User: The target is a HicB-like antitoxin from Bacillota.

Target sequence: MKTLSDYMKMNYRMEIVEDAEEGGFVVSFPELSGCLTCGDTKEKAIVNAIDAKRAWFEAALEAGMEINIPGAPSKDI

Starting binder: DVEDLKLAYVRLKVAYRAFRKELEEENVKDAKRFLRMFIRYGRKALLEVFPDEEEVFDKMVEAGKEEDWDEAIALMKRLIRRFRRAQ

Predicted structure:
């Protein structure tokens, strides 16, 4: 069983996009559904994203939700 | 359904944690931004599962406008607990 520490060491993709509507930046981890945050600057948004990722794993483990491995393996093979 | 409820719970927890962090750092603008995010995700998810809780979101909006953070926290915690129990 993987722990929070194990998942935090994995290399999930991070995407940063300017928020045209509210200003600032939105940061997301597309491999972790619904794991996103924002911030007024790129630096703040990245710091928030690391915390958001940690919170996402904590909640997912508590709920027993399936967590994707980065580069999601094909389970048909 | 079961996985959708788990995802909704996870999204609310992420928004709540971000809200609490910004509030503790006295970043009121960002705290309000994450409160709005919590409300958006919660309203969508709750209307599908607990339509009787719509009034709570109106109270959250009011709490944010008045910067009544104790009320906002209590309401957010109430909803998070409701989703957790639904699993």
């Amino acid at each position: 069983m993987k722990t929070l520490s194990d998942y935090m060491k994995m290399n999930y993709r991070m995407e940063i996009v300017e928020d045209a509507e509210e200003g600032g930046f939105v940061v997301s981890f597309p491999e972790l559904s619904g794991c996103l945050t924002c911030g007024d600057t790129k630096e703040k948004a990245i710091v928030n994203a690391i915390d958001a990722k940690r919170a996402w794993f904590e909640a997912a483990l508590e709920a027993g939700m399936e967590i994707n491995i980065p580069g999601a393996p094909s389970k048909d093979i | 359904d079961v996985e959708d409820l788990k995802l909704a719970y996870v999204r609310l927890k992420v928004a709540y944690r971000a809200f609490r962090k910004e509030l503790e750092e006295e970043n009121v603008k960002d705290a309000k931004r994450f409160l709005r995010m919590f409300i958006r995700y919660g309203r969508k998810a709750l209307l599908e599962v607990f339509p009787d809780e719509e009034e709570v979101f109106d109270k959250m909006v009011e709490a944010g406008k008045e910067e009544d953070w104790d009320e906002a926290i209590a309401l957010m915690k109430r909803l998070i607990r409701r989703f957790r129990r639904a699993q």

Advisor: Every structure and binding outcome discussed here comes from computation, not measurement.

User: In the first round, is binding lower or higher after Y9H/R33Q?

Advisor: Much lower, by prediction. The binder's Tyr9, in helix 1, hydrogen-bonds to target Glu62 and rests against Ala63. Its Arg33, in helix 2, forms a salt bridge with target Glu22 and lies against Cys38. With both replaced, no reliable bound arrangement emerges, so the loss can't be divided between them. The starting design stays the current lead.

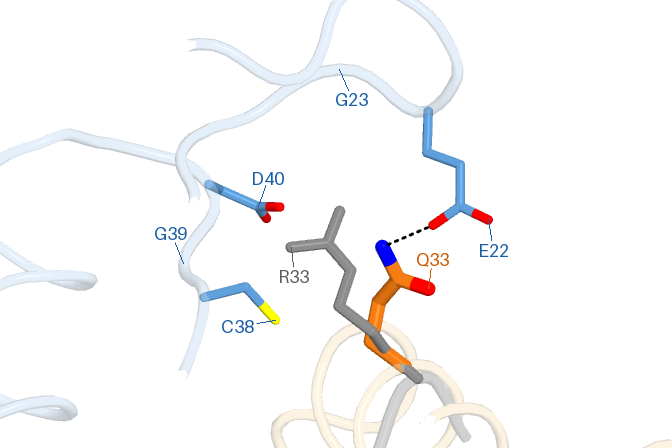
R33Q near target Glu22 and Cys38, with the old side chain gray, the new one orange and target residues blue. Each close-up shows one of several predicted models, with close polar atoms joined by dashes; some don't hold up in repeat predictions, and the text doesn't count them.

User: Any binding benefit from Y9R/D30Y?

Advisor: No predicted benefit, no harm. The binder's Arg9 keeps contact with target Ala63 but loses Glu62. In helix 2, Asp30 sits near the target's like-charged Asp40, whereas Tyr30 hydrogen-bonds to it and touches Cys38. A loss at one position may offset a gain at the other. Neither change is kept.

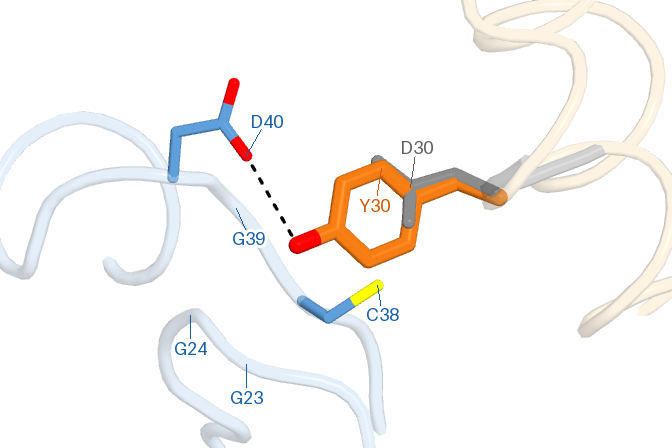
D30Y near target Cys38 and Asp40, with the old binder laid onto the new pose.

User: What's K6Q/R33H likely to do to binding?

Advisor: Likely diminish it. The binder's Lys6, in helix 1, lies along target Ala63, Gly64 and Met65 and hydrogen-bonds to the Gly64 backbone. Gln6 leaves Gly64 and bonds to the Ala63 backbone instead. His33, shorter than arginine and mostly neutral, loses both target Glu22 and Cys38. Either change could be responsible, and both are dropped.

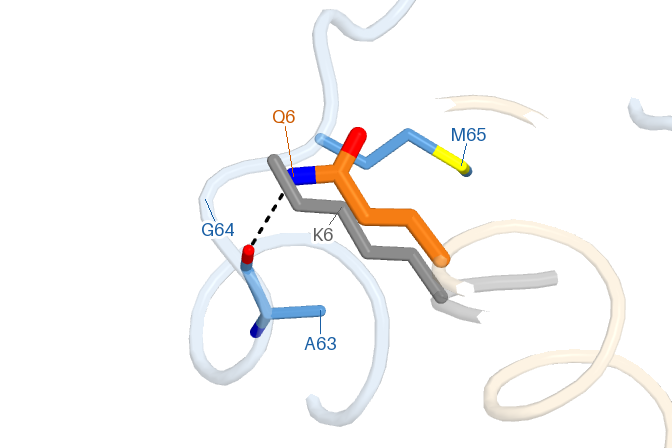
K6Q beside target Ala63, Gly64 and Met65.

User: Does R84F leave binding lower or higher?

Advisor: Higher, in the prediction. The binder's Arg84, in helix 4, forms a salt bridge with target Glu62. Phe84 lies against that glutamate instead, and binder Tyr9 stops packing there but keeps its hydrogen bond. An exposed salt bridge often yields little because water competes for both charges, so a ring covering the glutamate's carbons may be worth more. This becomes the current lead.

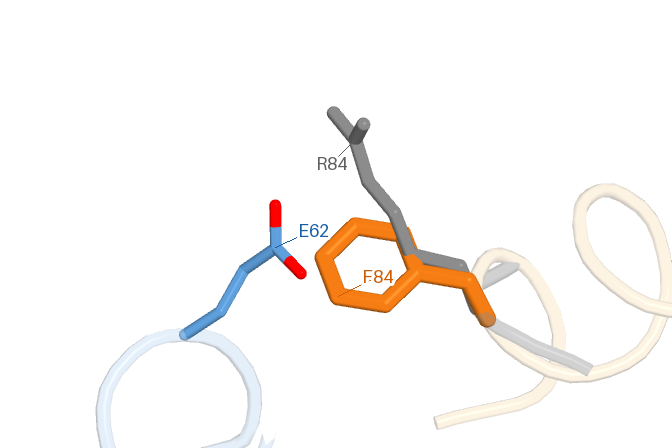
R84F beside target Glu62.

User: Is there a benefit from K6M/R17E?

Advisor: None. It's a predicted liability. The binder's Met6 still touches target Ala63 and Met65, but its side chain can't donate the hydrogen bond to Gly64. Further along helix 1, Glu17 keeps Arg17's contact with target Ala55 but forfeits the salt bridge to Glu58. The binder's Lys13 also loses its bridge to target Glu62. Removing positive charge along this acidic helix plausibly hurts, though neither change is isolated. The current lead stands.

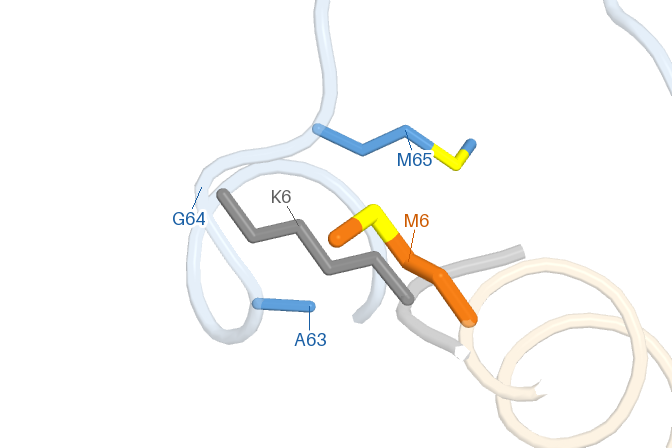
K6M near target Ala63, Gly64 and Met65.

User: What is Y9H likely to do by itself?

Advisor: Likely diminish binding, and by a lot. In the current lead, Tyr9 covers target Ala59 and Ala63 and hydrogen-bonds to Glu62. His9 makes no lasting contact, and binder Lys6 slips from target Gly64 to the Ala63 backbone. Histidine's small, polar ring probably lacks the reach to cover this surface, whereas tyrosine and arginine both get to Ala63. Tyr9 stays.

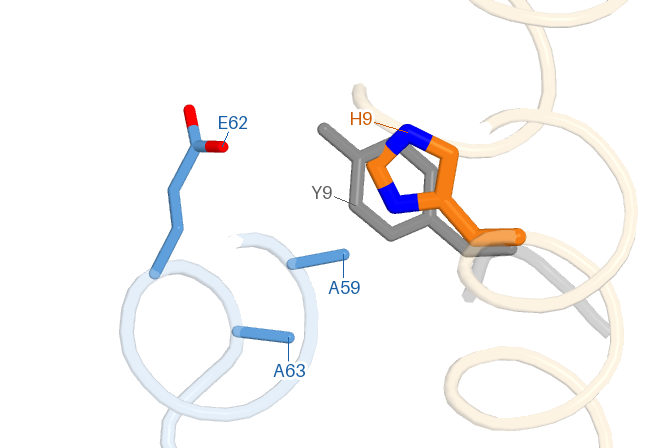
Y9H near target Ala59, Glu62 and Ala63.

User: Lower or higher after E22A/F34P?

Advisor: Neither; predicted binding is essentially the same. The binder's Glu22, in helix 1, gives up a salt bridge with target Lys44, and replacing Phe34 in helix 2 removes packing against target Thr37 and Cys38. Other contacts reshuffle, with binder Arg17 gaining a bridge to target Asp51 as Lys21 loses one. That may compensate, but the contacts don't fully explain the tolerance, especially as proline tends to disrupt helices. Neither change is kept.

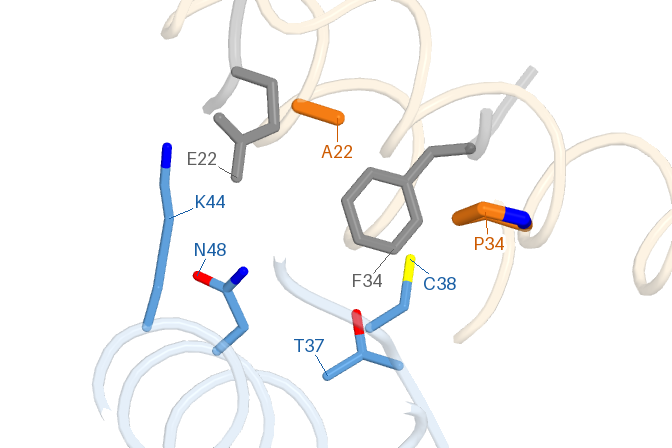
F34P and E22A near target Thr37, Cys38, Lys44 and Asn48.

User: Any benefit from M37W/Q87I?

Advisor: Yes, a predicted benefit. The binder's Met37, in helix 2, only grazes target Leu36, whereas Trp37 spreads across Leu36, Thr37 and Cys38. At the binder's C-terminus, Gln87 and Ile87 both just brush target Ala63. A broad ring covering the target's strand is the more plausible source of the gain, although the changes come together. Both enter the current lead.

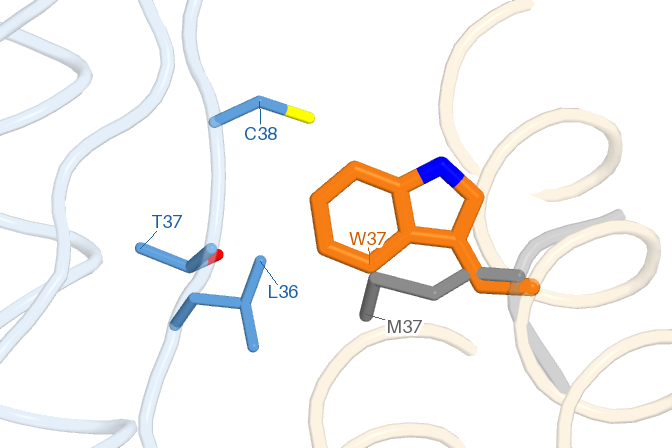
M37W against target Leu36, Thr37 and Cys38.

User: What's R36Q likely to do?

Advisor: Likely nothing. The binder's Arg36, in helix 2, forms a salt bridge with the target's loop residue Glu22, and neutral Gln36 has no lasting contact. The bridge seems dispensable, perhaps because binder Arg33 pairs with the same glutamate. The current lead keeps Arg36.

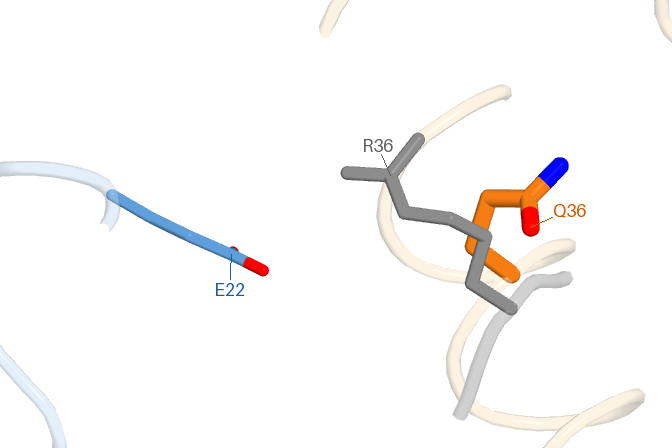
R36Q near target Glu22.

User: Is binding lower or higher with W37M/F84R?

Advisor: The prediction is lower. The binder's Met37 retreats to a light touch on target Leu36, giving up the tryptophan's hold on Thr37 and Cys38. Arg84 regains its salt bridge to target Glu62 in place of the ring contact. Ile87 is still present, so it can't sustain the earlier gains alone. Trp37 and Phe84 both stay.

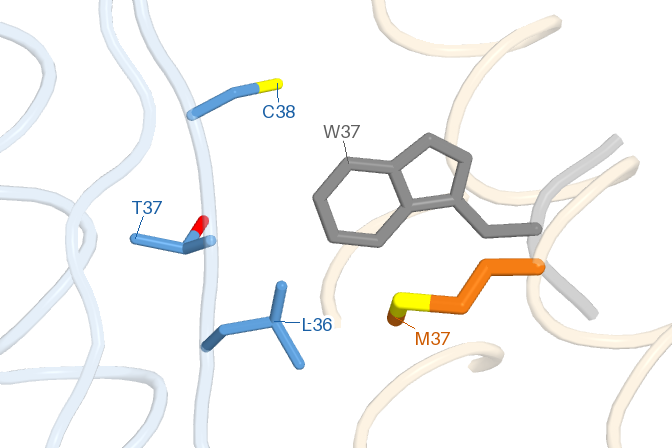
W37M near target Leu36, Thr37 and Cys38.

User: Does K6R bring any benefit?

Advisor: No benefit and no harm are predicted. The binder's Arg6 touches target Ala63 and Met65 and moves its hydrogen bond from the Gly64 backbone to that of Ala63. The Gly64 bond itself therefore seems replaceable. Positive charge may matter more, though the neutral replacements here came with other changes. Lys6 stays.

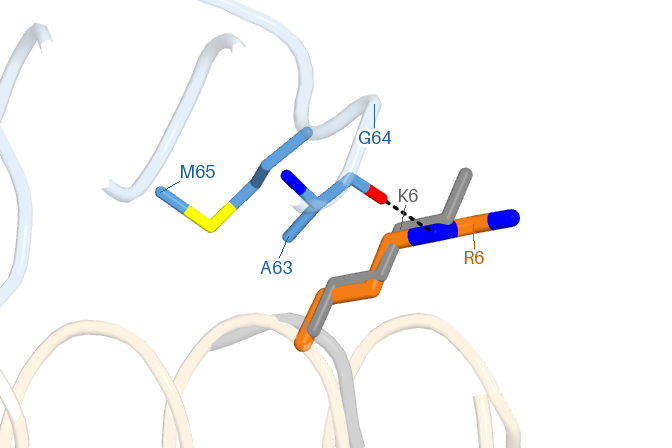
K6R beside target Ala63, Gly64 and Met65.

User: What's the likely effect of R11K/D30T?

Advisor: Likely enhanced binding. In helix 1, the binder's Lys11 rests on target Gly34 just as Arg11 does. Thr30 only skims target Cys38 and Asp40, but it removes the negative charge that Asp30 holds near Asp40. Binder Arg33 also gains a hydrogen bond to the target's Gly23 backbone. Relief of repulsion is a reasonable inference, though neither change is tested alone. Both join the current lead.

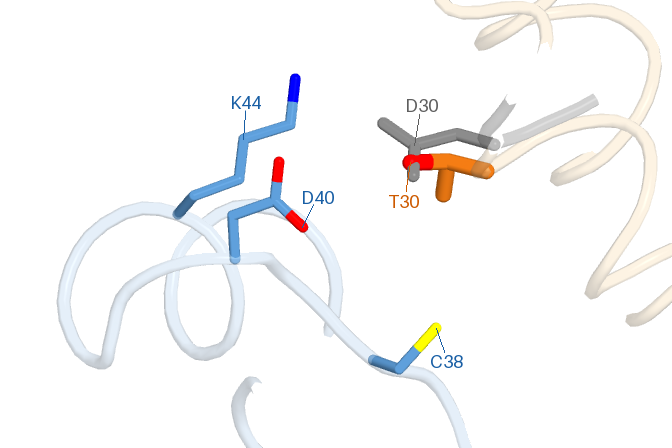
D30T near target Cys38, Asp40 and Lys44.

User: Lower or higher after V10W/E22T?

Advisor: Far lower, as modelled. The binder's Val10, in helix 1, nestles among target Trp56, Ala59, Ala60 and Met65, while its Glu22 now hydrogen-bonds to target Asn48. After the changes there is no dependable docked structure to inspect. Tryptophan may be too bulky for the valine's niche, and alanine was tolerated at binder position 22, but Thr22 can't be cleared. Both are dropped.

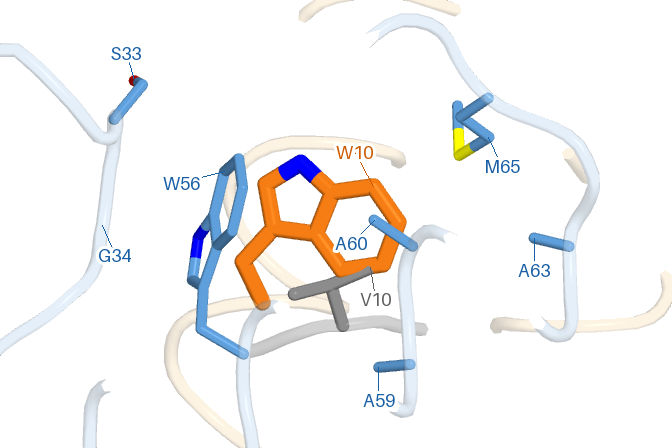
V10W amid target Trp56, Ala59, Ala60 and Met65.

User: Any benefit from K21F/Y41R?

Advisor: None; the pair is a predicted liability. The binder's Lys21, in helix 1, lies against target Asp51 and forms a salt bridge with it. Phe21 can't pair with that charge and merely grazes target Lys44 and Asn48. In helix 2, Arg41 is as marginal as Tyr41 near target Leu36, and binder Trp37 loses target Cys38. Lost charge pairing and looser packing could both contribute. The current lead is unchanged.

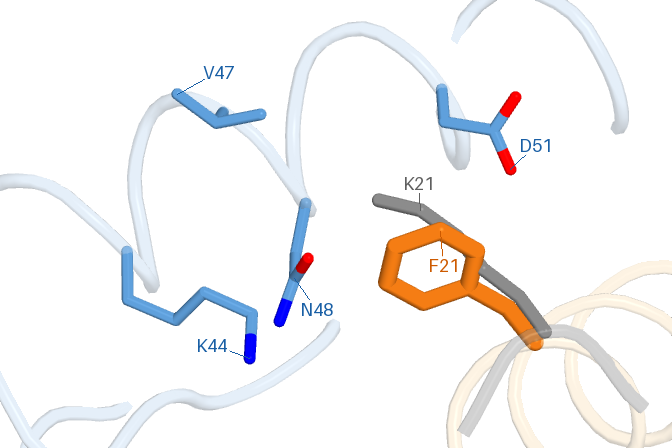
K21F near target Lys44, Asn48 and Asp51.

User: What's K21R/L47I likely to do?

Advisor: Likely nothing. The binder's Arg21 preserves the salt bridge to target Asp51 and adds a hydrogen bond to Asn48, so either basic side chain seems to serve. Binder position 47, in helix 2, has no lasting target contact as leucine or isoleucine. Neither change is kept.

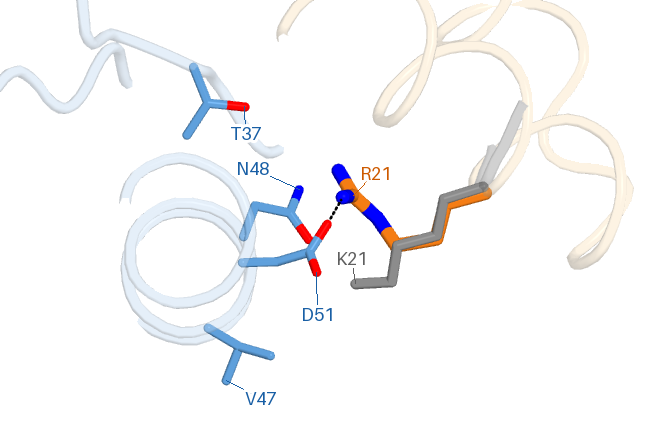
K21R beside target Asn48 and Asp51.

User: Is binding lower or higher after E54K?

Advisor: Neither; it's predicted to be about the same. Binder position 54, in helix 3, is away from the target with either side chain, which probably explains why reversing its charge matters little. Glu54 stays.

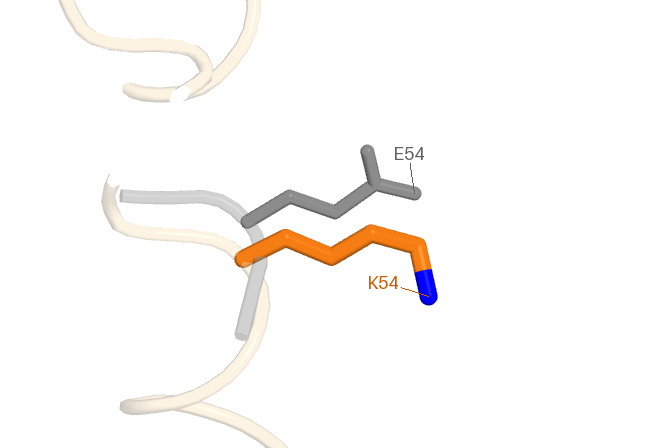
E54K, with no target residue close enough to draw.

User: Is anything gained from D1S/E55P?

Advisor: No predicted gain or harm. The binder's N-terminal residue and position 55 in helix 3 make no lasting target contact before or after. Proline could still affect the binder's folding, which this outcome doesn't settle. Neither is carried forward.

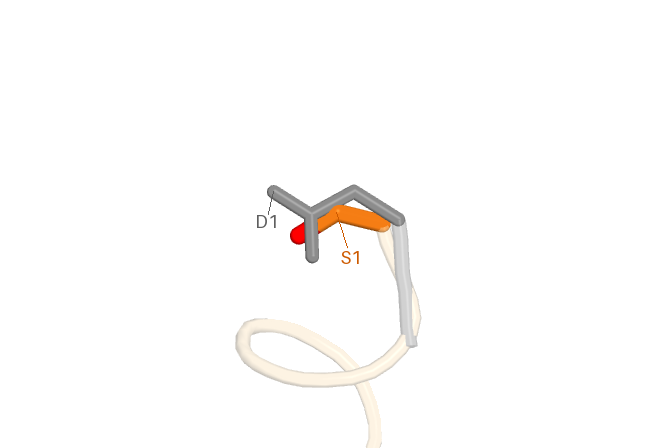
D1S, with no target residue near enough to show.

User: What's Y9F likely to do?

Advisor: Likely nothing. The binder's Phe9 loses the hydrogen bond to target Glu62 but lies against Ala59, Glu62 and Ala63. Tyrosine's hydroxyl therefore looks optional, and the large predicted loss with histidine more likely reflects poor coverage of this surface. The current lead keeps Tyr9.

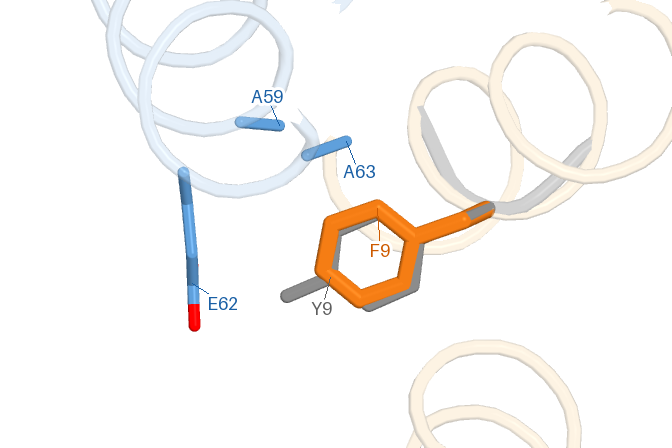
Y9F against target Ala59, Glu62 and Ala63.

User: Which design comes out best overall?

Advisor: The one carrying R11K/D30T/M37W/R84F/Q87I. It is predicted to bind far better than the starting design, with a confidently modelled interface.

Final binder: DVEDLKLAYVKLKVAYRAFRKELEEENVKTAKRFLRWFIRYGRKALLEVFPDEEEVFDKMVEAGKEEDWDEAIALMKRLIRRFFRAI

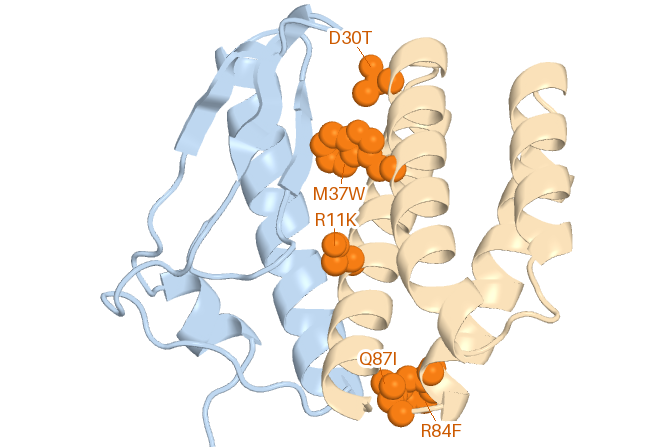
The whole final complex, with the target pale blue, the binder pale orange and side chains that differ from the start as orange spheres.

User: What does this target want from a binder?

Advisor: The predictions favor nonpolar coverage bordered by positive charges. On binder helix 1, that means a large ring, tyrosine or phenylalanine, at position 9 over target Ala59 and Ala63, with compact Val10 and Val14 against Trp56. The best design also keeps basic residues at 6, 13, 17 and 21, facing the target's Gly64 backbone, Glu62, Glu58 and Asp51 respectively.

On binder helix 2, they favor Trp37 across target Leu36 to Cys38, Arg33 toward target Glu22, and a neutral residue at 30 near target Asp40, though this evidence comes from paired changes. Phenylalanine at binder position 84 is favored over arginine on its own, even though it isn't among the final model's steady contacts.

The clearest thing to avoid is histidine at binder position 9. Bulk at 10 and removal of positive charge at 6, 17, 21 or 33 also look risky, but each was tried only alongside another change. The binder's Arg36 bridge appears optional, and changes away from the interface bring no predicted gain.